A binder for this site on shikimate kinase from Hydrogenibacillus faces a mixed chemical problem. Aromatic rings, polar groups and positively charged arginines share one surface, and any group the binder covers must give up some contact with water.

Target sequence: MFLVGFMGAGKTTVGPLVAARLGRRWVDMDALLEARFGRPIAAFFQTEGEAAFRREEKALLFRLTDERAPLVVSTGGGVVVDPENRARMRAAGTVVFLYAPLSAVRERVGADPARPLLAGGEAAMRALFRRRFALYRAAAHCAISTARFSPEAAAARIAAYVRHREDGHAGMPDGTQS

Starting minibinder, 78 residues: MDDLLDQFLEEAEKVDDDELDEVLDDFQEMAEALPDKDIKKYKKKIRKIFKILLKRFGKKHPENLEERKKAEKEILNR

In silico complex, binder last:
Amino acid sequence: MFLVGFMGAGKTTVGPLVAARLGRRWVDMDALLEARFGRPIAAFFQTEGEAAFRREEKALLFRLTDERAPLVVSTGGGVVVDPENRARMRAAGTVVFLYAPLSAVRERVGADPARPLLAGGEAAMRALFRRRFALYRAAAHCAISTARFSPEAAAARIAAYVRHREDGHAGMPDGTQS
Amino acid sequence: MDDLLDQFLEEAEKVDDDELDEVLDDFQEMAEALPDKDIKKYKKKIRKIFKILLKRFGKKHPENLEERKKAEKEILNR
């Protein structure tokens, strides 16, 4: 199963808790990419560029979707930009959107030393939020707010949803379903 | 989307009055981010959540209620 959402939505906090409840291995894509690069993602971006990063990110995602053992995968915030990545995750498993409200996103961007990077003002910030929200929503089978639930409560709801969705076909051994 | 809207519905009913304004702001911002097709599809549930929040908000801030009702109507009429 896959967790999608904005940076700081709780993917790295909730992910291990979901994995423990499902008896699955947890992986963090950004940590795996940094291990593969031998350097931080920011450094890779500076030298190789975004297009090279997105190719490596896609290649890792596709390897993870080919894993036979079920995983809990915490994805990077930009993995959903590529429609092929969204389609691949949905075909391979359950995708859950960890929602953070615009107030939380604005506060996090405001705390960034690059706060003046909100060029275009409030309208540009809302347009970015709407675009990103739409992409996470399009990728996901369900959404849960991490602003309103404890990490443990969110993980319990996610694990129950994943069990229900993924167990729904267990009683059909030969394709008599249609 | 139904899952997220159901969570907002629960919160609209149960949140303490001192958190009410934040919940209304967060819900309004989320609803403004929805595509027009989702406003149409989930119109009844979105309206129900706004009804609960605005009833409670109007008790706290009666002078600001009409501005919030106007914003609700603009969202629901998309």

All structures and outcomes here are computed predictions, not measurements. Each trial edits the baseline, meaning the best design so far, and is compared with it. Residues cited with numbers up to 78 belong to the binder, and higher numbers to the target.

Problem: What does E32P+D38Q, in binder helices 2 and 3, do?

Solution: The pair is predicted to be tolerated, with little change, and is not kept. Position 32 only grazes the target either way. Gln38 replaces a salt bridge to target Arg137 with a hydrogen bond, and binder Leu34 gains contact with that arginine, perhaps making an even trade.

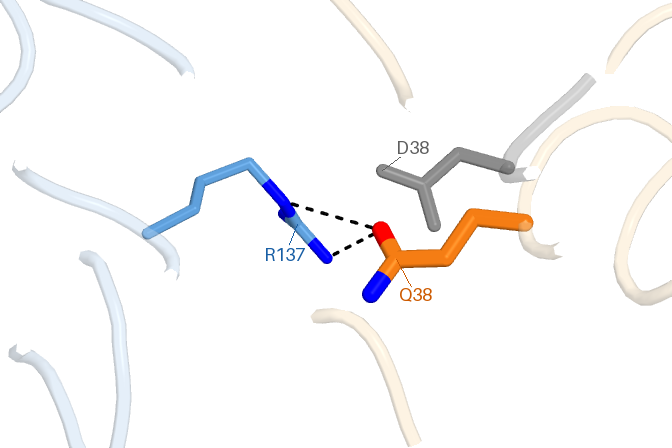
D38Q beside target Arg137, with the old side chain gray, the new one orange and target residues blue. Here and below, any dashes link polar atoms that lie close in one sampled model; the text goes by what most predictions agree on, which may be fewer bonds.

Problem: How does E11G, in helix 1, fare?

Solution: It brings a predicted gain and enters the baseline. The salt bridge from Glu11 to target Arg148 disappears, but binder Asp3 now rests against Ala143 and hydrogen-bonds to its backbone, while Glu22 meets Ser103. Removing the side chain may let the helix settle more favorably.

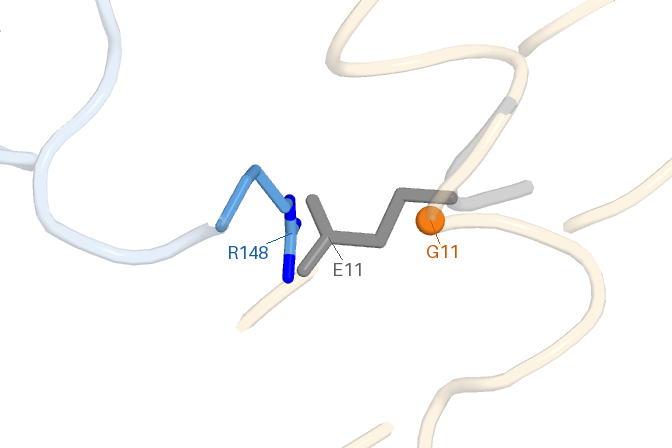
E11G beside target Arg148.

Problem: What follows from E29K+L34Q, in helix 2 and the next loop?

Solution: The modelled interface deteriorates sharply, so the baseline stands. Glu29 had formed salt bridges with target Arg126 and Arg130, and Leu34 had lain against Phe133 and Arg137. The variant cannot be placed reliably. Charge repulsion, lost nonpolar contact or both could be responsible.

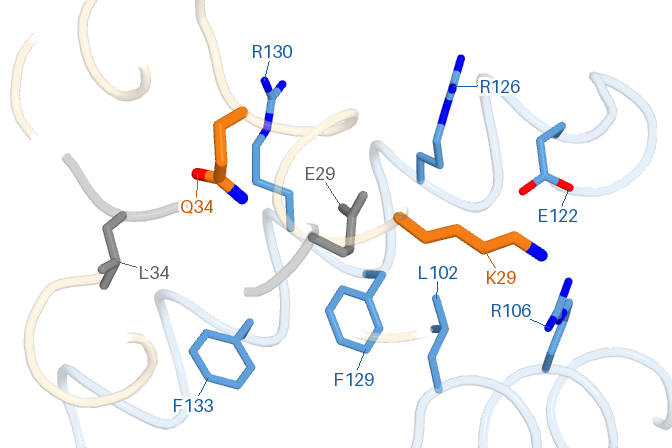
E29K+L34Q with target Leu102, Arg126, Arg130 and Phe133.

Problem: What is the effect of F8G+E22K, in helices 1 and 2?

Solution: The pair is predicted to be advantageous and is carried forward. Gly8 gives up the contact with target Tyr99, while Lys22 touches Ser103 as Glu22 did. These contacts do not explain the gain.

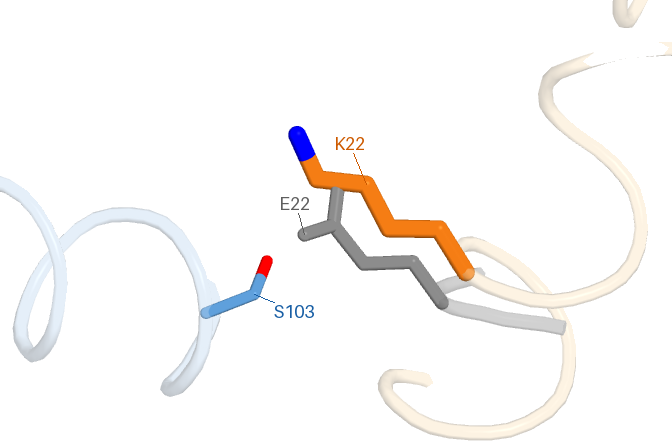
E22K beside target Ser103.

Problem: What happens with E29Q, in helix 2?

Solution: The result is a predicted loss, and the edit is set aside. Gln29 still touches target Leu102 but lacks the salt bridges to Arg126 and Arg130. Glutamine resembles glutamate in size, suggesting that the charge is useful in this pose.

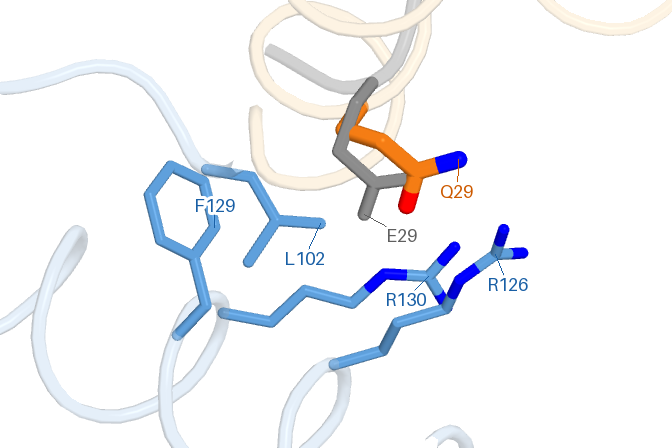
E29Q with target Leu102, Arg126, Phe129 and Arg130.

Problem: How does L4V+Q7Y+E29D+M30I, across helices 1 and 2, compare?

Solution: It is predicted to be very damaging and is dropped. Val4 keeps target Tyr99 but loses Phe133, Ala143 and Ser145. Tyr7 finds other contacts but lacks the hydrogen bonds from Gln7 to the backbone of Ala143 and Ser145, and binder Asp3 also releases Ala143. Asp29 retains the salt bridges and Ile30 the aromatic contacts, so helix 1 seems the likelier source of trouble.

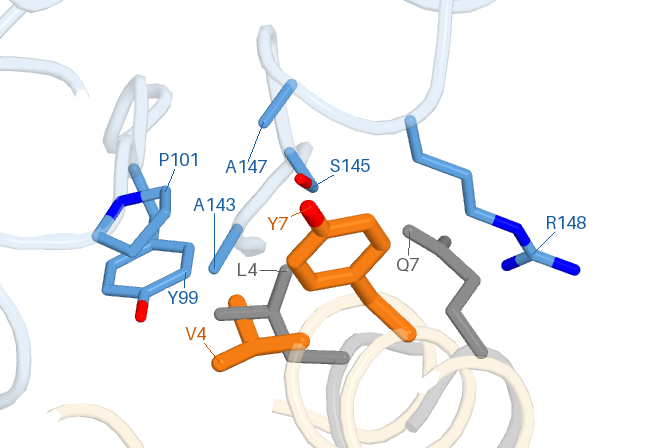
Q7Y+L4V with target Tyr99, Pro101, Ala143, Ser145 and Arg148, the old binder overlaid on the new pose.

Problem: How does the design respond to G8Y+D16S+E29Q+L34M, in helices 1 and 2 and the loops after them?

Solution: The modelled interface improves, and all four edits join the baseline. Where Gly8 made no lasting contact, Tyr8 lies against target Tyr99 and Arg148 and hydrogen-bonds to Ser145. The pose shifts, and Gln29 exchanges the glutamate's salt bridges for contact with Pro101 and hydrogen bonds to Ser103 and the backbone of Leu102 and Ser103. In the loops, Met34 keeps the Phe133 contact and position 16 stays off the interface. New partners may explain why E29Q fits here after its predicted loss alone, though no single edit can take the credit.

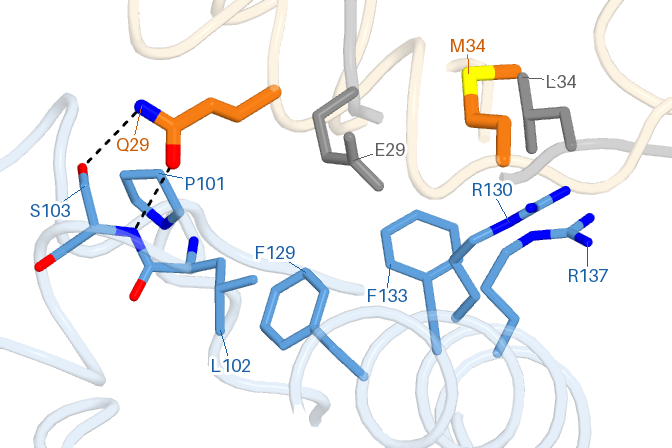
E29Q+L34M with target Pro101, Leu102, Ser103 and Phe133.

Problem: What comes of D38W, in helix 3?

Solution: This edit is predicted to be advantageous and is kept. Asp38 offered a salt bridge to target Arg137, whereas Trp38 spreads across Phe133, Ala134 and Arg137. Binder Asp3 now pairs with that arginine, and Leu4 gains contact with Phe133. The broad indole ring probably covers nonpolar surface that aspartate could not.

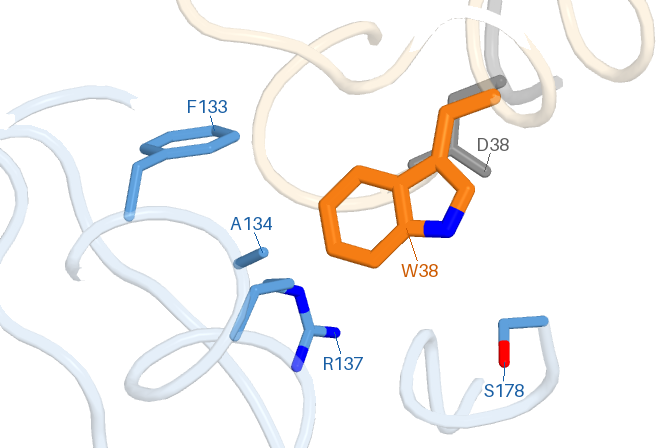
D38W with target Phe133, Ala134, Arg137 and Ser178.

Problem: What does D26L, in helix 2, do?

Solution: It causes a large predicted loss, leaving the baseline unchanged. Asp26 had rested against target Pro101, and the variant has no dependable placement. Leucine may be too bulky or nonpolar here, but that contact alone does not explain the size of the loss.

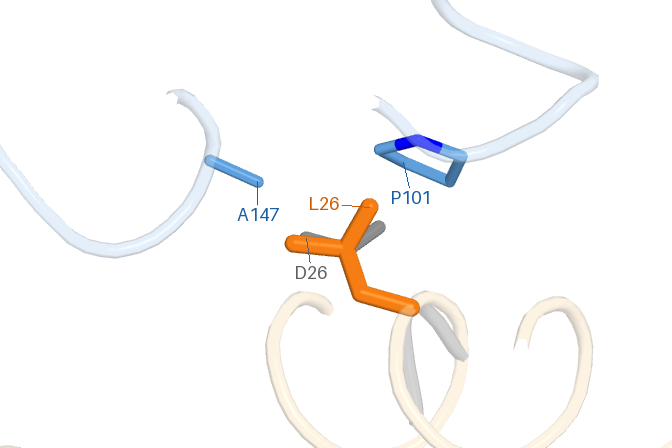
D26L overlaid on the earlier pose, with target Pro101 and Ala147.

Problem: How does M30L, also in helix 2, fare?

Solution: The modelled interface holds steady, and Met30 stays. Leucine preserves both the contacts with target Tyr99 and Phe133 and the hydrogen bond from the binder backbone to Tyr99. Either medium-sized hydrophobic side chain appears to suit these rings.

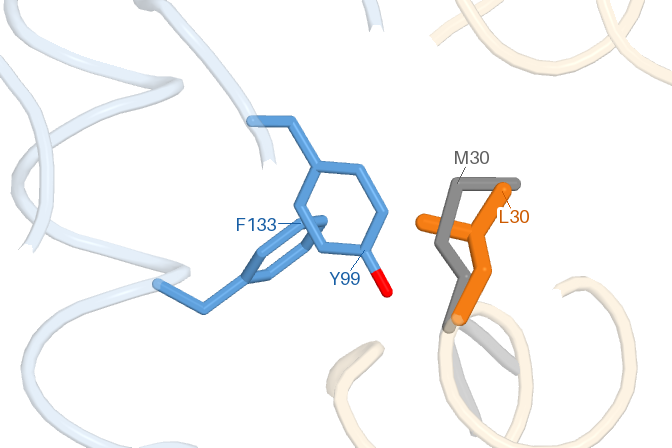
M30L with target Tyr99 and Phe133.

Problem: What results from Y8F+M30F+D36E+K41E, across three helices?

Solution: The set is predicted to be severely damaging and is discarded. Lacking the hydroxyl, Phe8 loses the hydrogen bond to target Ser145 and touches only Tyr99. Phe30 keeps its aromatic neighbors but loses the backbone hydrogen bond. Glu36 drops the salt bridge to Arg130, while position 41 was already peripheral. The lost polar contacts may together account for the decline.

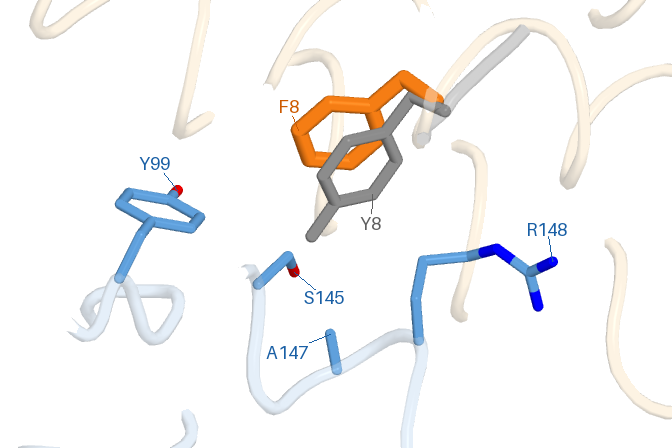
Y8F with target Tyr99, Ser145, Ala147 and Arg148.

Problem: What is the effect of V15L+K22R+Q29K+K37S, in a loop and helices 2 and 3?

Solution: A steep predicted loss leaves the baseline in place, and no trustworthy pose emerges. Val15, Lys22 and Lys37 had only brushed the target, whereas Gln29 hydrogen-bonded to Leu102 and Ser103. Lysine cannot accept hydrogen bonds as an amide does, making Q29K a plausible but unproven cause.

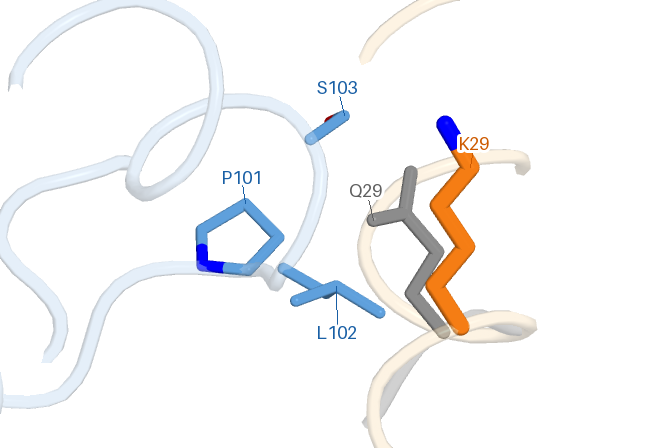
Q29K overlaid on the earlier pose, with target Pro101, Leu102 and Ser103.

Problem: What happens with L4Y, in helix 1?

Solution: The modelled interface deteriorates badly, so Leu4 remains. Leucine had nestled among target Tyr99, Phe133, Ala143, Ile144 and Ser145, while the variant's position is uncertain. A rigid ring with a polar tip probably fits this space poorly.

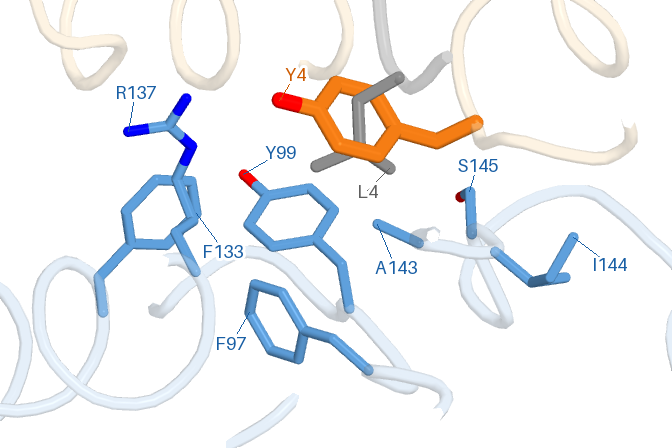
L4Y with target Tyr99, Phe133, Ala143, Ile144 and Ser145.

Problem: How does K22A+Q29R+K41H+Y42F, in helices 2 and 3, compare?

Solution: It is predicted to be highly damaging and is not adopted. Arg29 touches target Leu102 without the glutamine's hydrogen bonds, and the other edits remove only glancing contacts. Binder Leu4 trades Ile144 and Ser145 for Phe97, and Tyr8 switches its hydrogen bond from Ser145 to Tyr99, suggesting that the disturbance spreads to helix 1.

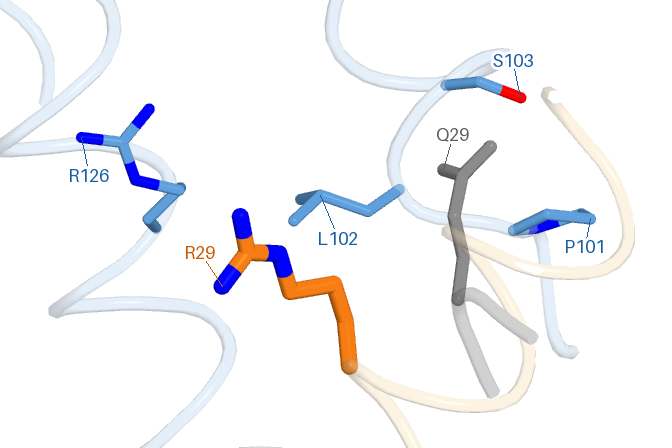
Q29R with target Pro101, Leu102, Ser103 and Arg126.

Problem: What follows from L4M+Y8F+D26E+E32N, in helices 1 and 2?

Solution: The predicted loss is large, and the baseline holds. Met4 reaches target Phe97 but leaves Ile144 and Ser145, and Phe8 loses the Ser145 hydrogen bond. Glu26 keeps Pro101 and adds Ala147, while position 32 loses its backbone hydrogen bond to Arg130. Individually mild chemical changes may add up.

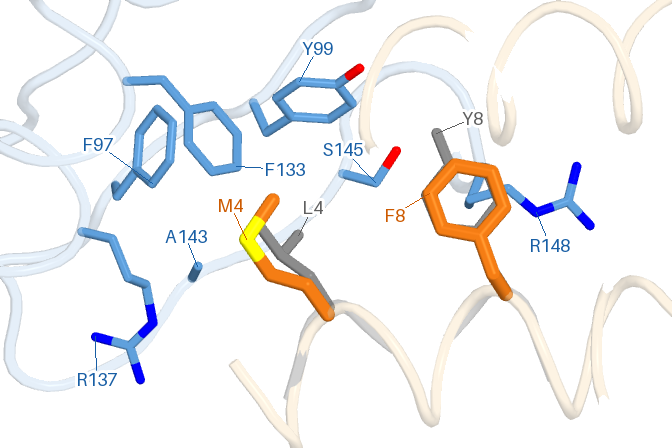
L4M+Y8F with target Phe97, Tyr99, Phe133, Ser145 and Arg148.

Problem: What comes of Q7F+D26L+M30G+E32D, in the same helices?

Solution: The modelled interface deteriorates greatly, and nothing is kept. No reliable pose is available, but phenylalanine cannot reproduce the hydrogen bonds from the Gln7 side chain to the target backbone at Ala143 and Ser145, and glycine has no side chain to cover Tyr99 and Phe133. D26L alone already gave a large predicted loss, so the others' share is unknown.

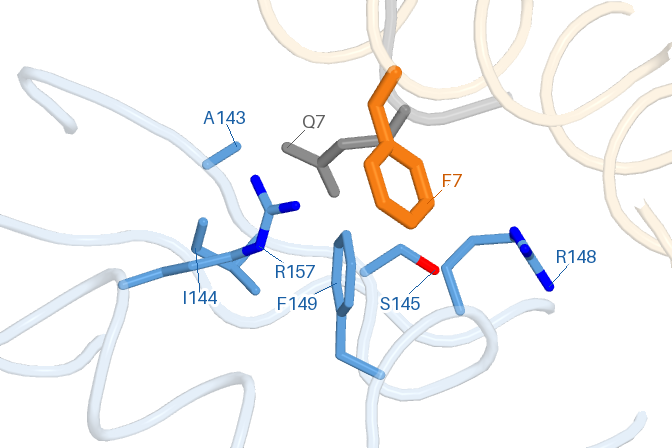
Q7F overlaid on the earlier pose, with target Ala143, Ser145 and Phe149.

Problem: How does the design respond to Y8R+Q29F+A33G+R78F, in helices 1 and 2 and at the C-terminus?

Solution: A heavy predicted loss rules it out. The binder sits differently: Arg8 loses the tyrosine's contacts, Phe29 moves to target Phe97, Tyr99, Phe133 and Ala143, and Gly33 only skims the target helix that alanine lay against. Terminal Phe78 meets Arg126 and removes a like charge near Arg130, apparently without compensating.

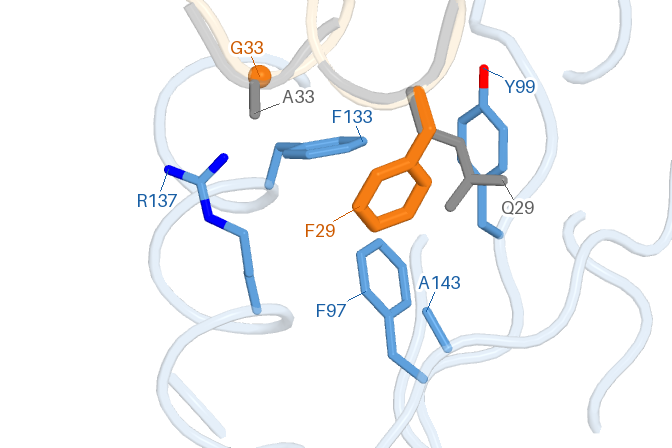
Q29F+A33G with target Phe97, Tyr99, Phe133 and Ala143, the old binder overlaid on the new pose.

Problem: What does L4D+Q7V+A33Q+R78Y, in the same regions, do?

Solution: It is predicted to be strongly damaging and is rejected. The variant cannot be positioned with confidence. Asp4 would put charge into leucine's largely nonpolar seat, Val7 lacks the amide that bonded to the target backbone, and Gln33 may crowd target Phe129 and Phe133. Their effects cannot be separated from each other or from R78Y.

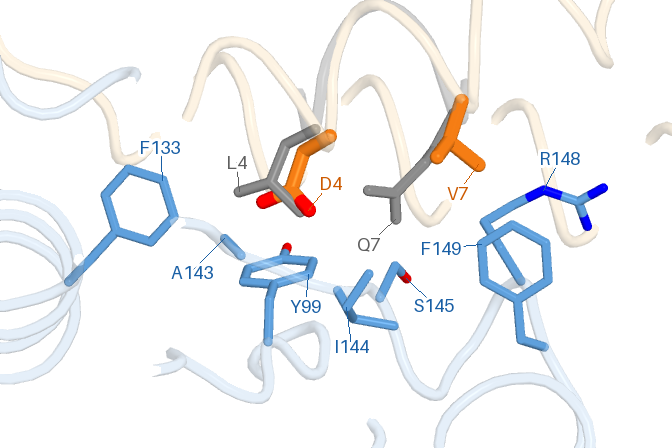
L4D+Q7V overlaid on the earlier pose, with target Tyr99, Phe133, Ala143 and Ser145.

The best design carries F8Y+E11G+D16S+E22K+E29Q+L34M+D38W, a large predicted gain over the start, with a confidently modelled interface.

Final sequence: MDDLLDQYLEGAEKVSDDELDKVLDDFQQMAEAMPDKWIKKYKKKIRKIFKILLKRFGKKHPENLEERKKAEKEILNR

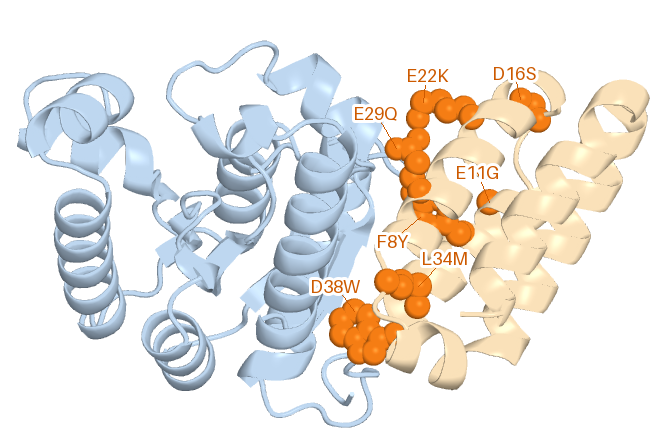
The final complex, with the target pale blue, the binder pale orange and side chains that differ from the start as orange spheres.

The predictions favor nonpolar cover for target Tyr99, Phe133 and their surroundings, supplied by binder Leu4, methionine or leucine at 30, Ala33, Met34 and Trp38. Around it they favor hydrogen bonds from Gln7 to the target backbone at Ala143 and Ser145, from Tyr8 to Ser145, and from Gln29 to Leu102 and Ser103, though that support comes from combined edits. Binder Asp26 sits against Pro101, while Asp3 and Asp36 pair with target Arg137 and Arg130. The original salt bridges from positions 11 and 38 appear dispensable.

The predictions argue most directly against tyrosine at binder position 4 and leucine at 26. Less certainly, they disfavor positive charge at 29, removing the amide at 7 and removing the hydroxyl from Tyr8.